The target was a carboxymuconolactone decarboxylase-like domain-containing protein from an unclassified Geomicrobium.

Target sequence: MTRIPYATKGDTPFQQVLGTCERVMWKWVDLEEELIHYGRLSVSLKEQVRRTLAEVNSCEYCKRKGKPDELHINERQVVATGFAVVFQQLNGEIPDAVFARLQETFTNEEVVELIAWITFANASQQFGAAVKLGSET

Starting minibinder sequence: MSKREEIYELLKEIFGEETADKVMEYIDENGIEKLIEKLNEEYDEDLKYKLIPLLGFIKKLAKK

Modelled complex:
Amino acid sequence: MTRIPYATKGDTPFQQVLGTCERVMWKWVDLEEELIHYGRLSVSLKEQVRRTLAEVNSCEYCKRKGKPDELHINERQVVATGFAVVFQQLNGEIPDAVFARLQETFTNEEVVELIAWITFANASQQFGAAVKLGSET
Amino acid sequence: MSKREEIYELLKEIFGEETADKVMEYIDENGIEKLIEKLNEEYDEDLKYKLIPLLGFIKKLAKK
Repeated sequence: MTRIPYATKGDTPFQQVLGTCERVMWKWVDLEEELIHYGRLSVSLKEQVRRTLAEVNSCEYCKRKGKPDELHINERQVVATGFAVVFQQLNGEIPDAVFARLQETFTNEEVVELIAWITFANASQQFGAAVKLGSET
Repeated sequence: MSKREEIYELLKEIFGEETADKVMEYIDENGIEKLIEKLNEEYDEDLKYKLIPLLGFIKKLAKK
């Protein structure tokens, strides 16, 4: 069972739990929209990163929004999702060799965008996990 | 540090020594591609979804 009552504000279960702090929730929504739609990284790459992180962050609600593709079709997605797992598992303490490989695939602007998306997705999914968002029991 | 040692240390830090040893042994005997195929059929979701993205990334490291 989800640990916090749903507020009336917000369009999704995530937003409705966060909506107890309404102003924070709307800023969270605005930042998400910017991170998803702005920048050089494709929406599909960002979605695969989100799906990958959902599986390792143990957010049941987040996991139900889609599974990672079983086979990534391009190098950029492979490197991005692998890096996301390293980031999540090691709490951002990235080995130099791992970071160097990221820089071989992505420009500096793309690296900043990717890390910003990973940290935001982790924050959202850790929030969902902490409140057992989407738990029916 | 060799690339194999870098891969091992990363796996050990994330999964612990026992799992890292098993993964490296399987890779040494069968190759990364076979392990990815095995994990795509594996029912242990936790291991599958952590390890497959890492193996894809690690495969890129090994080519360099």

All structures and outcomes here were predicted computationally, and none was tested experimentally.

## Mutant 1

Gly56Arg + Lys60Val changed the binder's fourth helix, where Gly56 had grazed target Val78 and Lys60 had rested against target Glu75. With this pair, the binder was predicted to bind much more tightly, and it became the reference. Arg56 packed against target Glu70, Ile73 and Val78 and hydrogen-bonded to the Glu70 backbone, while Val60 kept the Glu75 contact. Arginine probably filled space that glycine had left empty, though the two contributions were not separated.

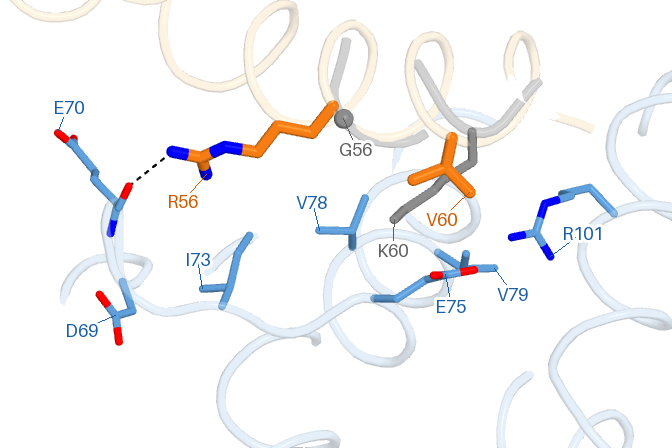
Gly56Arg and Lys60Val near target Glu70, Glu75 and Val78, with old side chains gray, new ones orange and target residues blue. Throughout, dashed lines are the polar contacts of just the one model drawn; the text goes by what most predictions agree on, which may be fewer bonds.

## Mutant 2

Ile14Phe + Lys64Trp replaced an isoleucine touching target Gln89 and Leu90 and a terminal lysine beside target Arg101. In simulations, this variant bound far less favorably than the reference. Phe14 added target Val86, but binder Leu10 lost it, and Trp64 found no stable partner. The extra bulk may have displaced neighboring packing.

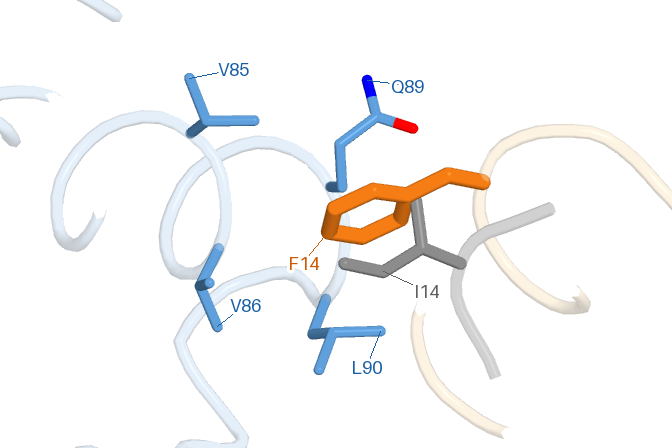
Ile14Phe beside target Val86, Gln89 and Leu90.

## Mutant 3

Arg56Val + Val60Lys exchanged the arginine spanning target Glu70, Ile73 and Val78 and the valine on target Glu75. The modelled variant engaged the target much less strongly than the reference did. Val56 retained only Val78, which Lys60 merely brushed, suggesting that arginine's reach, valine's packing at 60, or both had mattered.

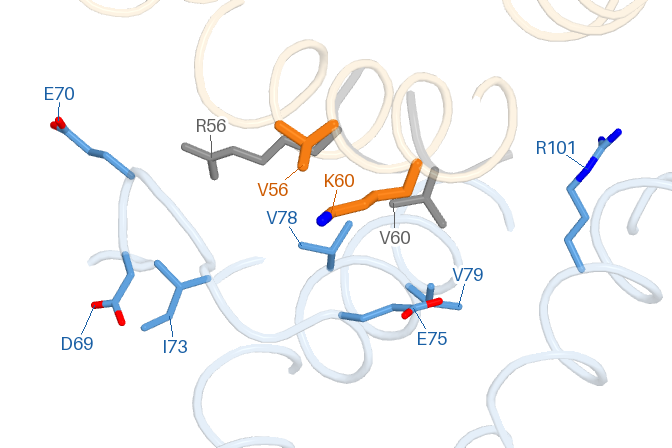
Arg56Val and Val60Lys near target Glu70, Glu75 and Val78.

## Mutant 4

Glu45Asp + Leu54Gln altered a loop glutamate near target Glu55 and a fourth-helix leucine on target Val85. Under these substitutions, the predicted interface became far weaker. Asp45 made no lasting contact, while Gln54 kept Val85 and hydrogen-bonded to the backbone of target Gly82. That bond may not have repaid the cost of taking an amide out of water.

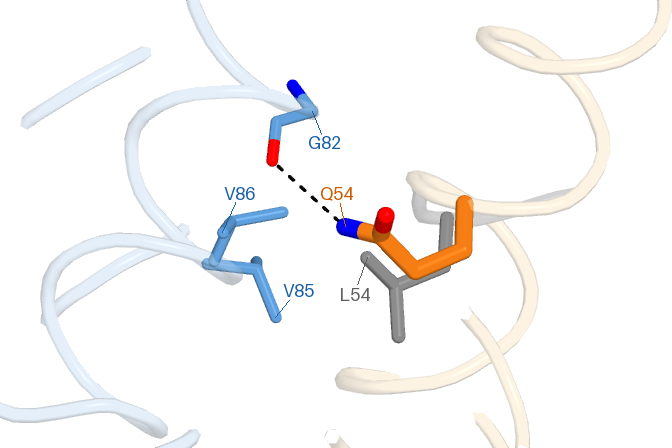
Leu54Gln facing target Gly82, Val85 and Val86.

## Mutant 5

Pro53Leu + Lys64Asn replaced the fourth-helix proline on target Thr52 and Val85 and the lysine against target Arg101. For this pair, computed binding got much worse. Leu53 traded Val85 for target Pro68, and Asn64 hydrogen-bonded to target Glu104. Binder Leu54 and Arg56 both lost packing, so the larger leucine may have shifted the helix.

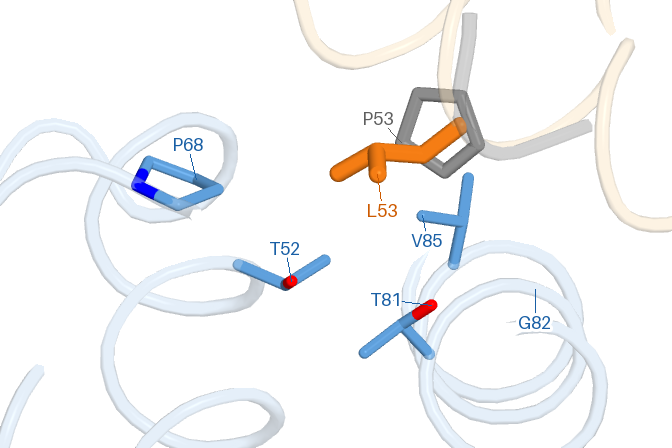
Pro53Leu among target Thr52, Pro68 and Val85.

## Mutant 6

Glu13Tyr + Pro53Asn changed a first-helix glutamate on target Leu90 and the proline on target Thr52 and Val85. With both, the modelled binder appeared to hold much less tightly. Tyr13 and Asn53 gained hydrogen bonds to target Glu93 and Thr81, respectively, but the Thr52 contact disappeared. Polar bonds were perhaps a poor exchange for proline's compact fit.

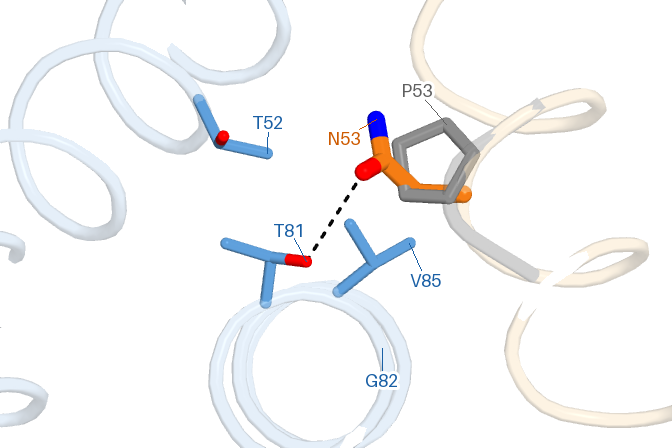
Pro53Asn near target Thr52, Thr81 and Val85.

## Mutant 7

Glu6Asp + Leu61His replaced a glutamate grazing target Ala97 and a leucine against target Arg101. In simulations, the variant bound about as favorably as the reference, which was retained. Asp6 and His61 kept those same contacts, suggesting some tolerance at both positions.

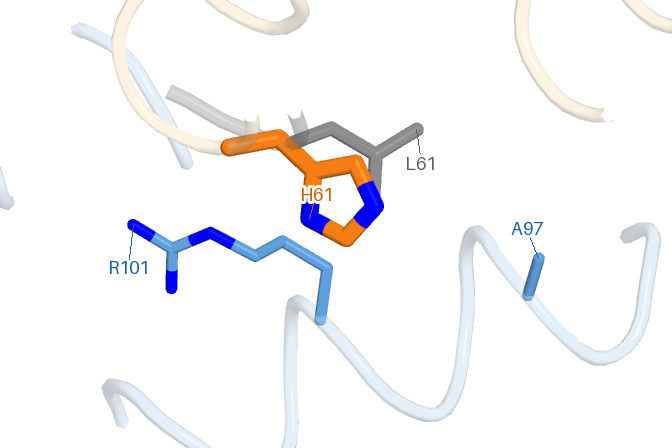
Leu61His beside target Ala97 and Arg101.

## Mutant 8

Lys50Glu + Leu54Phe changed a lysine spanning target Val56 and Gln89 and the leucine on target Val85. This variant was predicted to engage the target far less strongly than the reference. Glu50 lost Gln89, and Phe54 moved to target Val86, which binder Leu10 no longer reached. The shorter, oppositely charged side chain or the bulky ring could have been responsible.

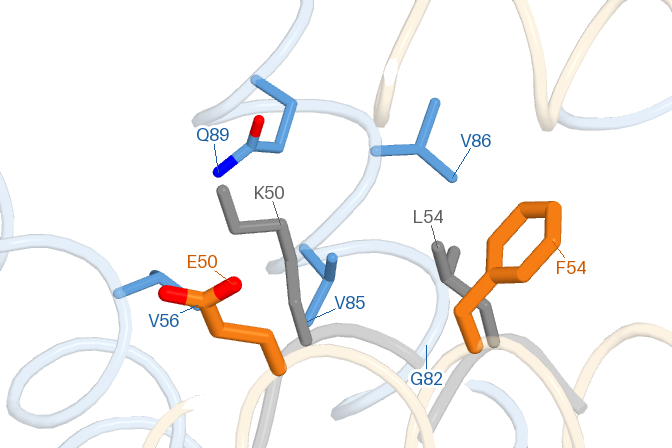
Lys50Glu and Leu54Phe near target Val56, Val85, Val86 and Gln89.

## Mutant 9

Glu13His + Pro53Lys revisited the glutamate on target Leu90 and the proline on target Thr52 and Val85. Under this pair, the computed interface became much weaker. His13 kept Leu90. Lys53 left Val85, hydrogen-bonded to the backbone of target Asp69 and formed a salt bridge with target Glu70, while binder Lys48 lost its own bridge to Glu70. Nonpolar packing had apparently been given up for no net gain in charge pairing there.

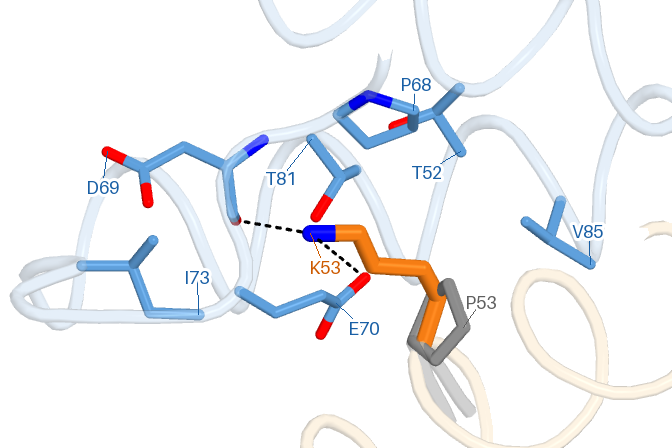
Pro53Lys among target Thr52, Asp69, Glu70 and Val85.

## Mutant 10

Leu10Thr + Glu13Trp altered the first helix, where Leu10 had touched target Val86 and Val98, and Glu13 target Leu90. Here, predicted binding got much worse. Trp13 stayed on Leu90, but Thr10 only skimmed Val98. A short, polar side chain probably covered this hydrophobic patch poorly.

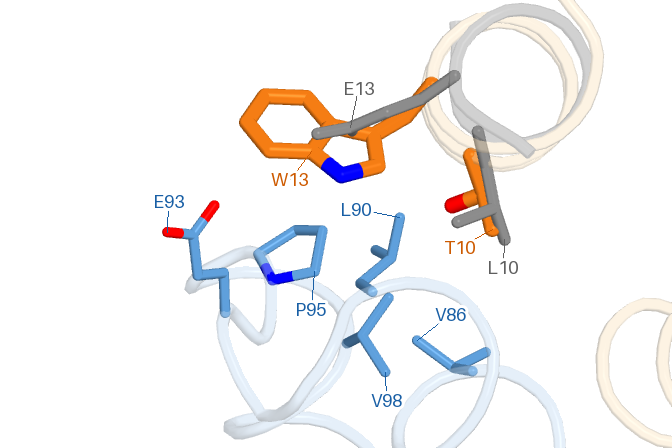
Leu10Thr and Glu13Trp facing target Val86, Leu90 and Val98.

## Mutant 11

Glu45Gly + Leu61Thr replaced the loop glutamate near target Glu55 and the leucine on target Arg101. With these substitutions, the binder was predicted to bind more tightly, and it became the reference. Gly45 had no stable contact, Thr61 stayed on Arg101, and target Glu70 switched its salt bridge from binder Lys48 to Arg56. Reduced charge repulsion, a freer loop or the smaller residue at 61 might each have helped.

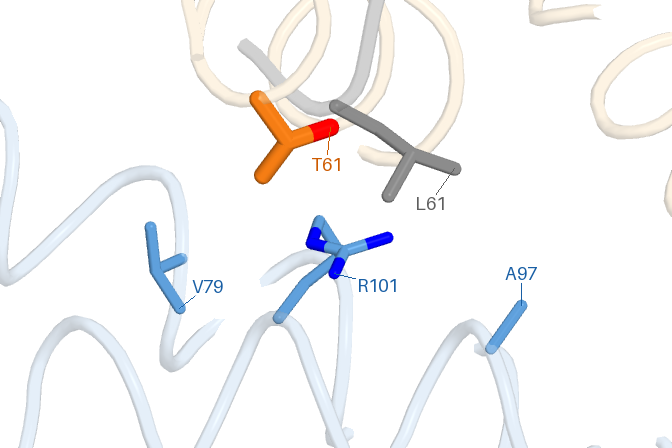
Leu61Thr near target Val79, Ala97 and Arg101.

## Mutant 12

Glu13Gln + Asn40Ile changed the glutamate on target Leu90 and a third-helix asparagine just reaching target Glu70. In simulations, this variant bound about as favorably as the reference and was not kept. Ile40 packed against Glu70, while Gln13 loosened from Leu90 and the Glu70 salt bridge returned to binder Lys48. The gains and losses may have cancelled.

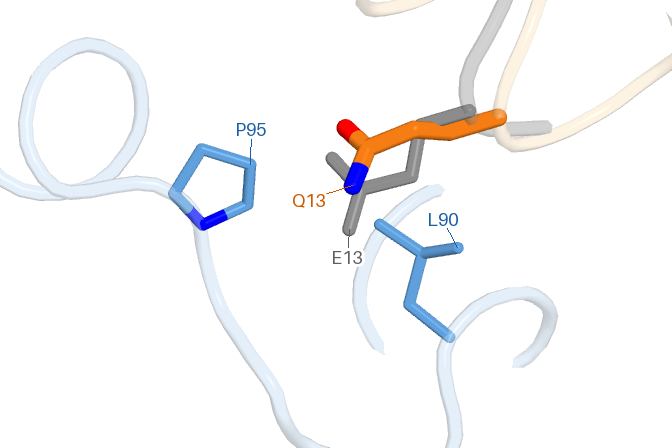
Glu13Gln beside target Leu90 and Pro95.

## Mutant 13

Glu13Met + Tyr49Glu replaced residues lying on target Leu90 and Glu55, respectively. The modelled variant engaged the target about as strongly as the reference, which stayed in place. Met13 added target Pro95, and Glu49 still touched Glu55 despite their shared charge. Extra packing may have offset repulsion, or neither mattered much.

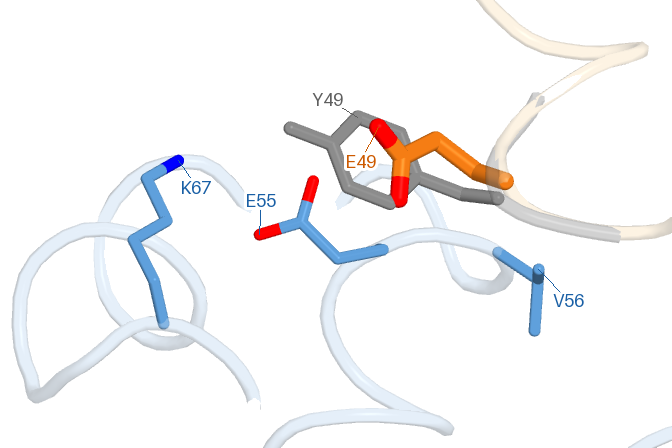
Tyr49Glu near target Glu55, Val56 and Lys67.

## Mutant 14

Tyr49Leu + Leu54Tyr swapped the residue types resting on target Glu55 and Val85. Under this exchange, the predicted interface became far weaker. Leu49 kept Glu55, but Tyr54 moved to target Val86, and binder Arg56 lost target Val78. Phenylalanine had made the same move, suggesting that aromatic rings fitted poorly at 54.

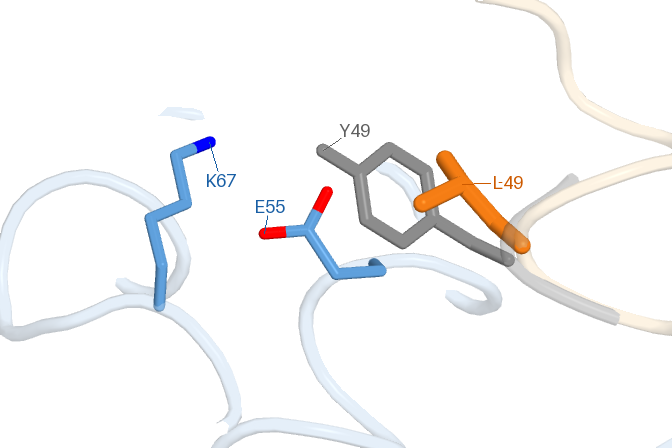
Tyr49Leu beside target Glu55 and Lys67.

## Mutant 15

Glu9Asp + Ile14Val + Ala62Ile + Lys63Leu changed three residues without stable target contacts and the isoleucine on target Gln89 and Leu90. For this combination, computed binding got better, and all four entered the reference. Val14 kept only Gln89, Ile62 brushed target Arg101, and Asp9 and Leu63 remained unengaged. The backbone of binder Thr61 gained a hydrogen bond to Arg101, but some packing was lost elsewhere, so the contacts did not clearly explain the gain.

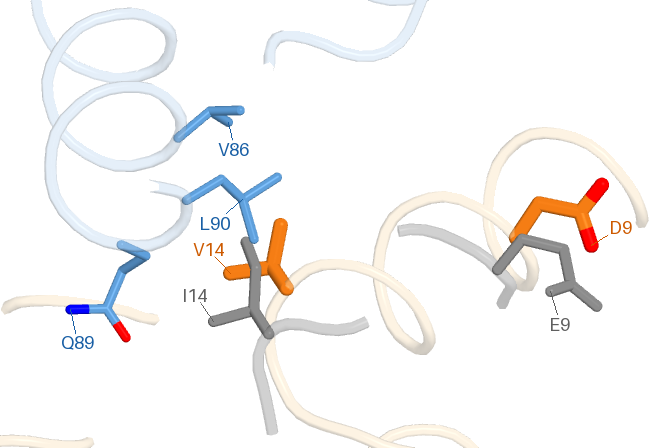
Ile14Val and Glu9Asp with target Val86, Gln89 and Leu90.

## Mutant 16

Glu13Ile + Lys50Gln + Arg56Asp + Phe57Met altered four interface residues. Glu13 had touched target Leu90 and Pro95, Lys50 target Val56 and Gln89, Arg56 target Glu70 and Val78, and Phe57 target Val79, Gly82 and Arg101. With these substitutions, the binder was predicted to bind less tightly. Ile13 kept its contacts, but Gln50 retained only Val56, Met57 retained only Gly82, and Asp56 lost the salt bridge. Charge reversal and the missing ring were both plausible causes.

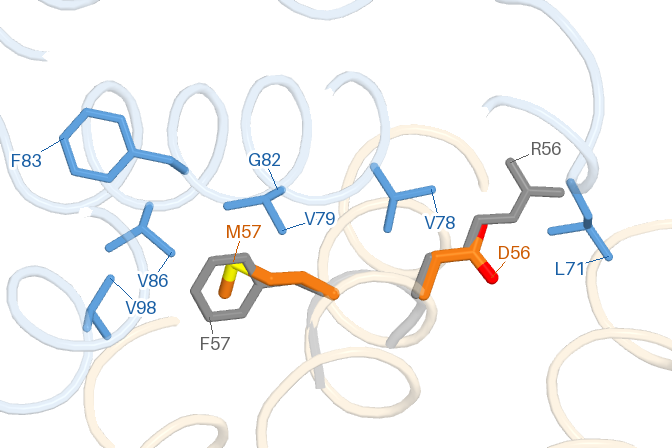
Arg56Asp and Phe57Met near target Val78, Val79 and Gly82.

## Mutant 17

Leu10Trp + Glu13Arg + Asn40Arg + Arg56Phe spanned three helices. Leu10 had touched target Val98, Glu13 target Leu90 and Pro95, and Arg56 target Val78 and Glu70, the latter also grazed by Asn40. In simulations, this variant bound far less favorably than the reference. Trp10 kept Val98, Arg13 loosened, and Arg40 hydrogen-bonded to the Glu70 backbone. Phe56 lay against target His72 and Val78 but could not form a salt bridge. That loss probably contributed, along with two lost polar links to target Arg101.

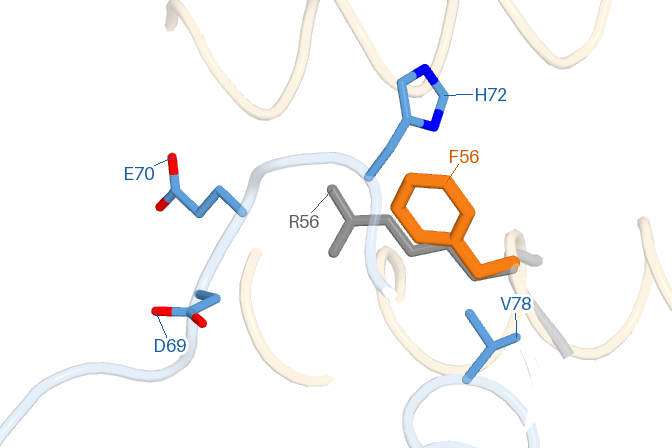
Arg56Phe among target Glu70, His72 and Val78.

## What the predictions favored

Mutant 15 was the best design, with a confidently modelled interface and far better predicted binding than the start. It carried Glu9Asp + Ile14Val + Glu45Gly + Gly56Arg + Lys60Val + Leu61Thr + Ala62Ile + Lys63Leu.

Final sequence: MSKREEIYDLLKEVFGEETADKVMEYIDENGIEKLIEKLNEEYDGDLKYKLIPLLRFIKVTILK

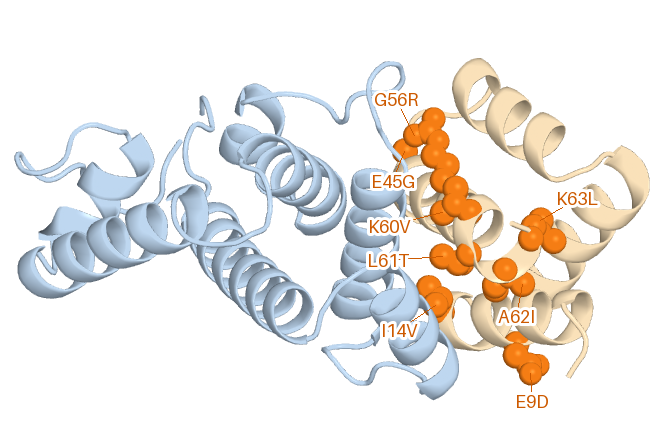
The final complex, with the target pale blue, the binder pale orange and side chains differing from the start as orange spheres.

The predictions favored an interface carried by the binder's fourth helix: compact Pro53 on target Thr52 and Val85, long, positive Arg56 reaching target Glu70 and Val78, and aromatic Phe57 over target Val79, Gly82 and Arg101. Around these, Lys50 spanned target Val56 and Gln89, while small Val60 and Thr61 met target Glu75 and Arg101. The first helix added hydrophobic Leu10 on target Val98, Val14 on target Gln89 and a salt bridge from Glu6 to target Arg101. Binder positions 13 and 49 seemed more permissive.

Because substitutions always came in groups, these preferences remained inferences. The predictions argued against replacing binder Pro53, Arg56 or Leu10, putting polar or aromatic residues in place of Leu54, and giving up close nonpolar packing just to add a hydrogen bond.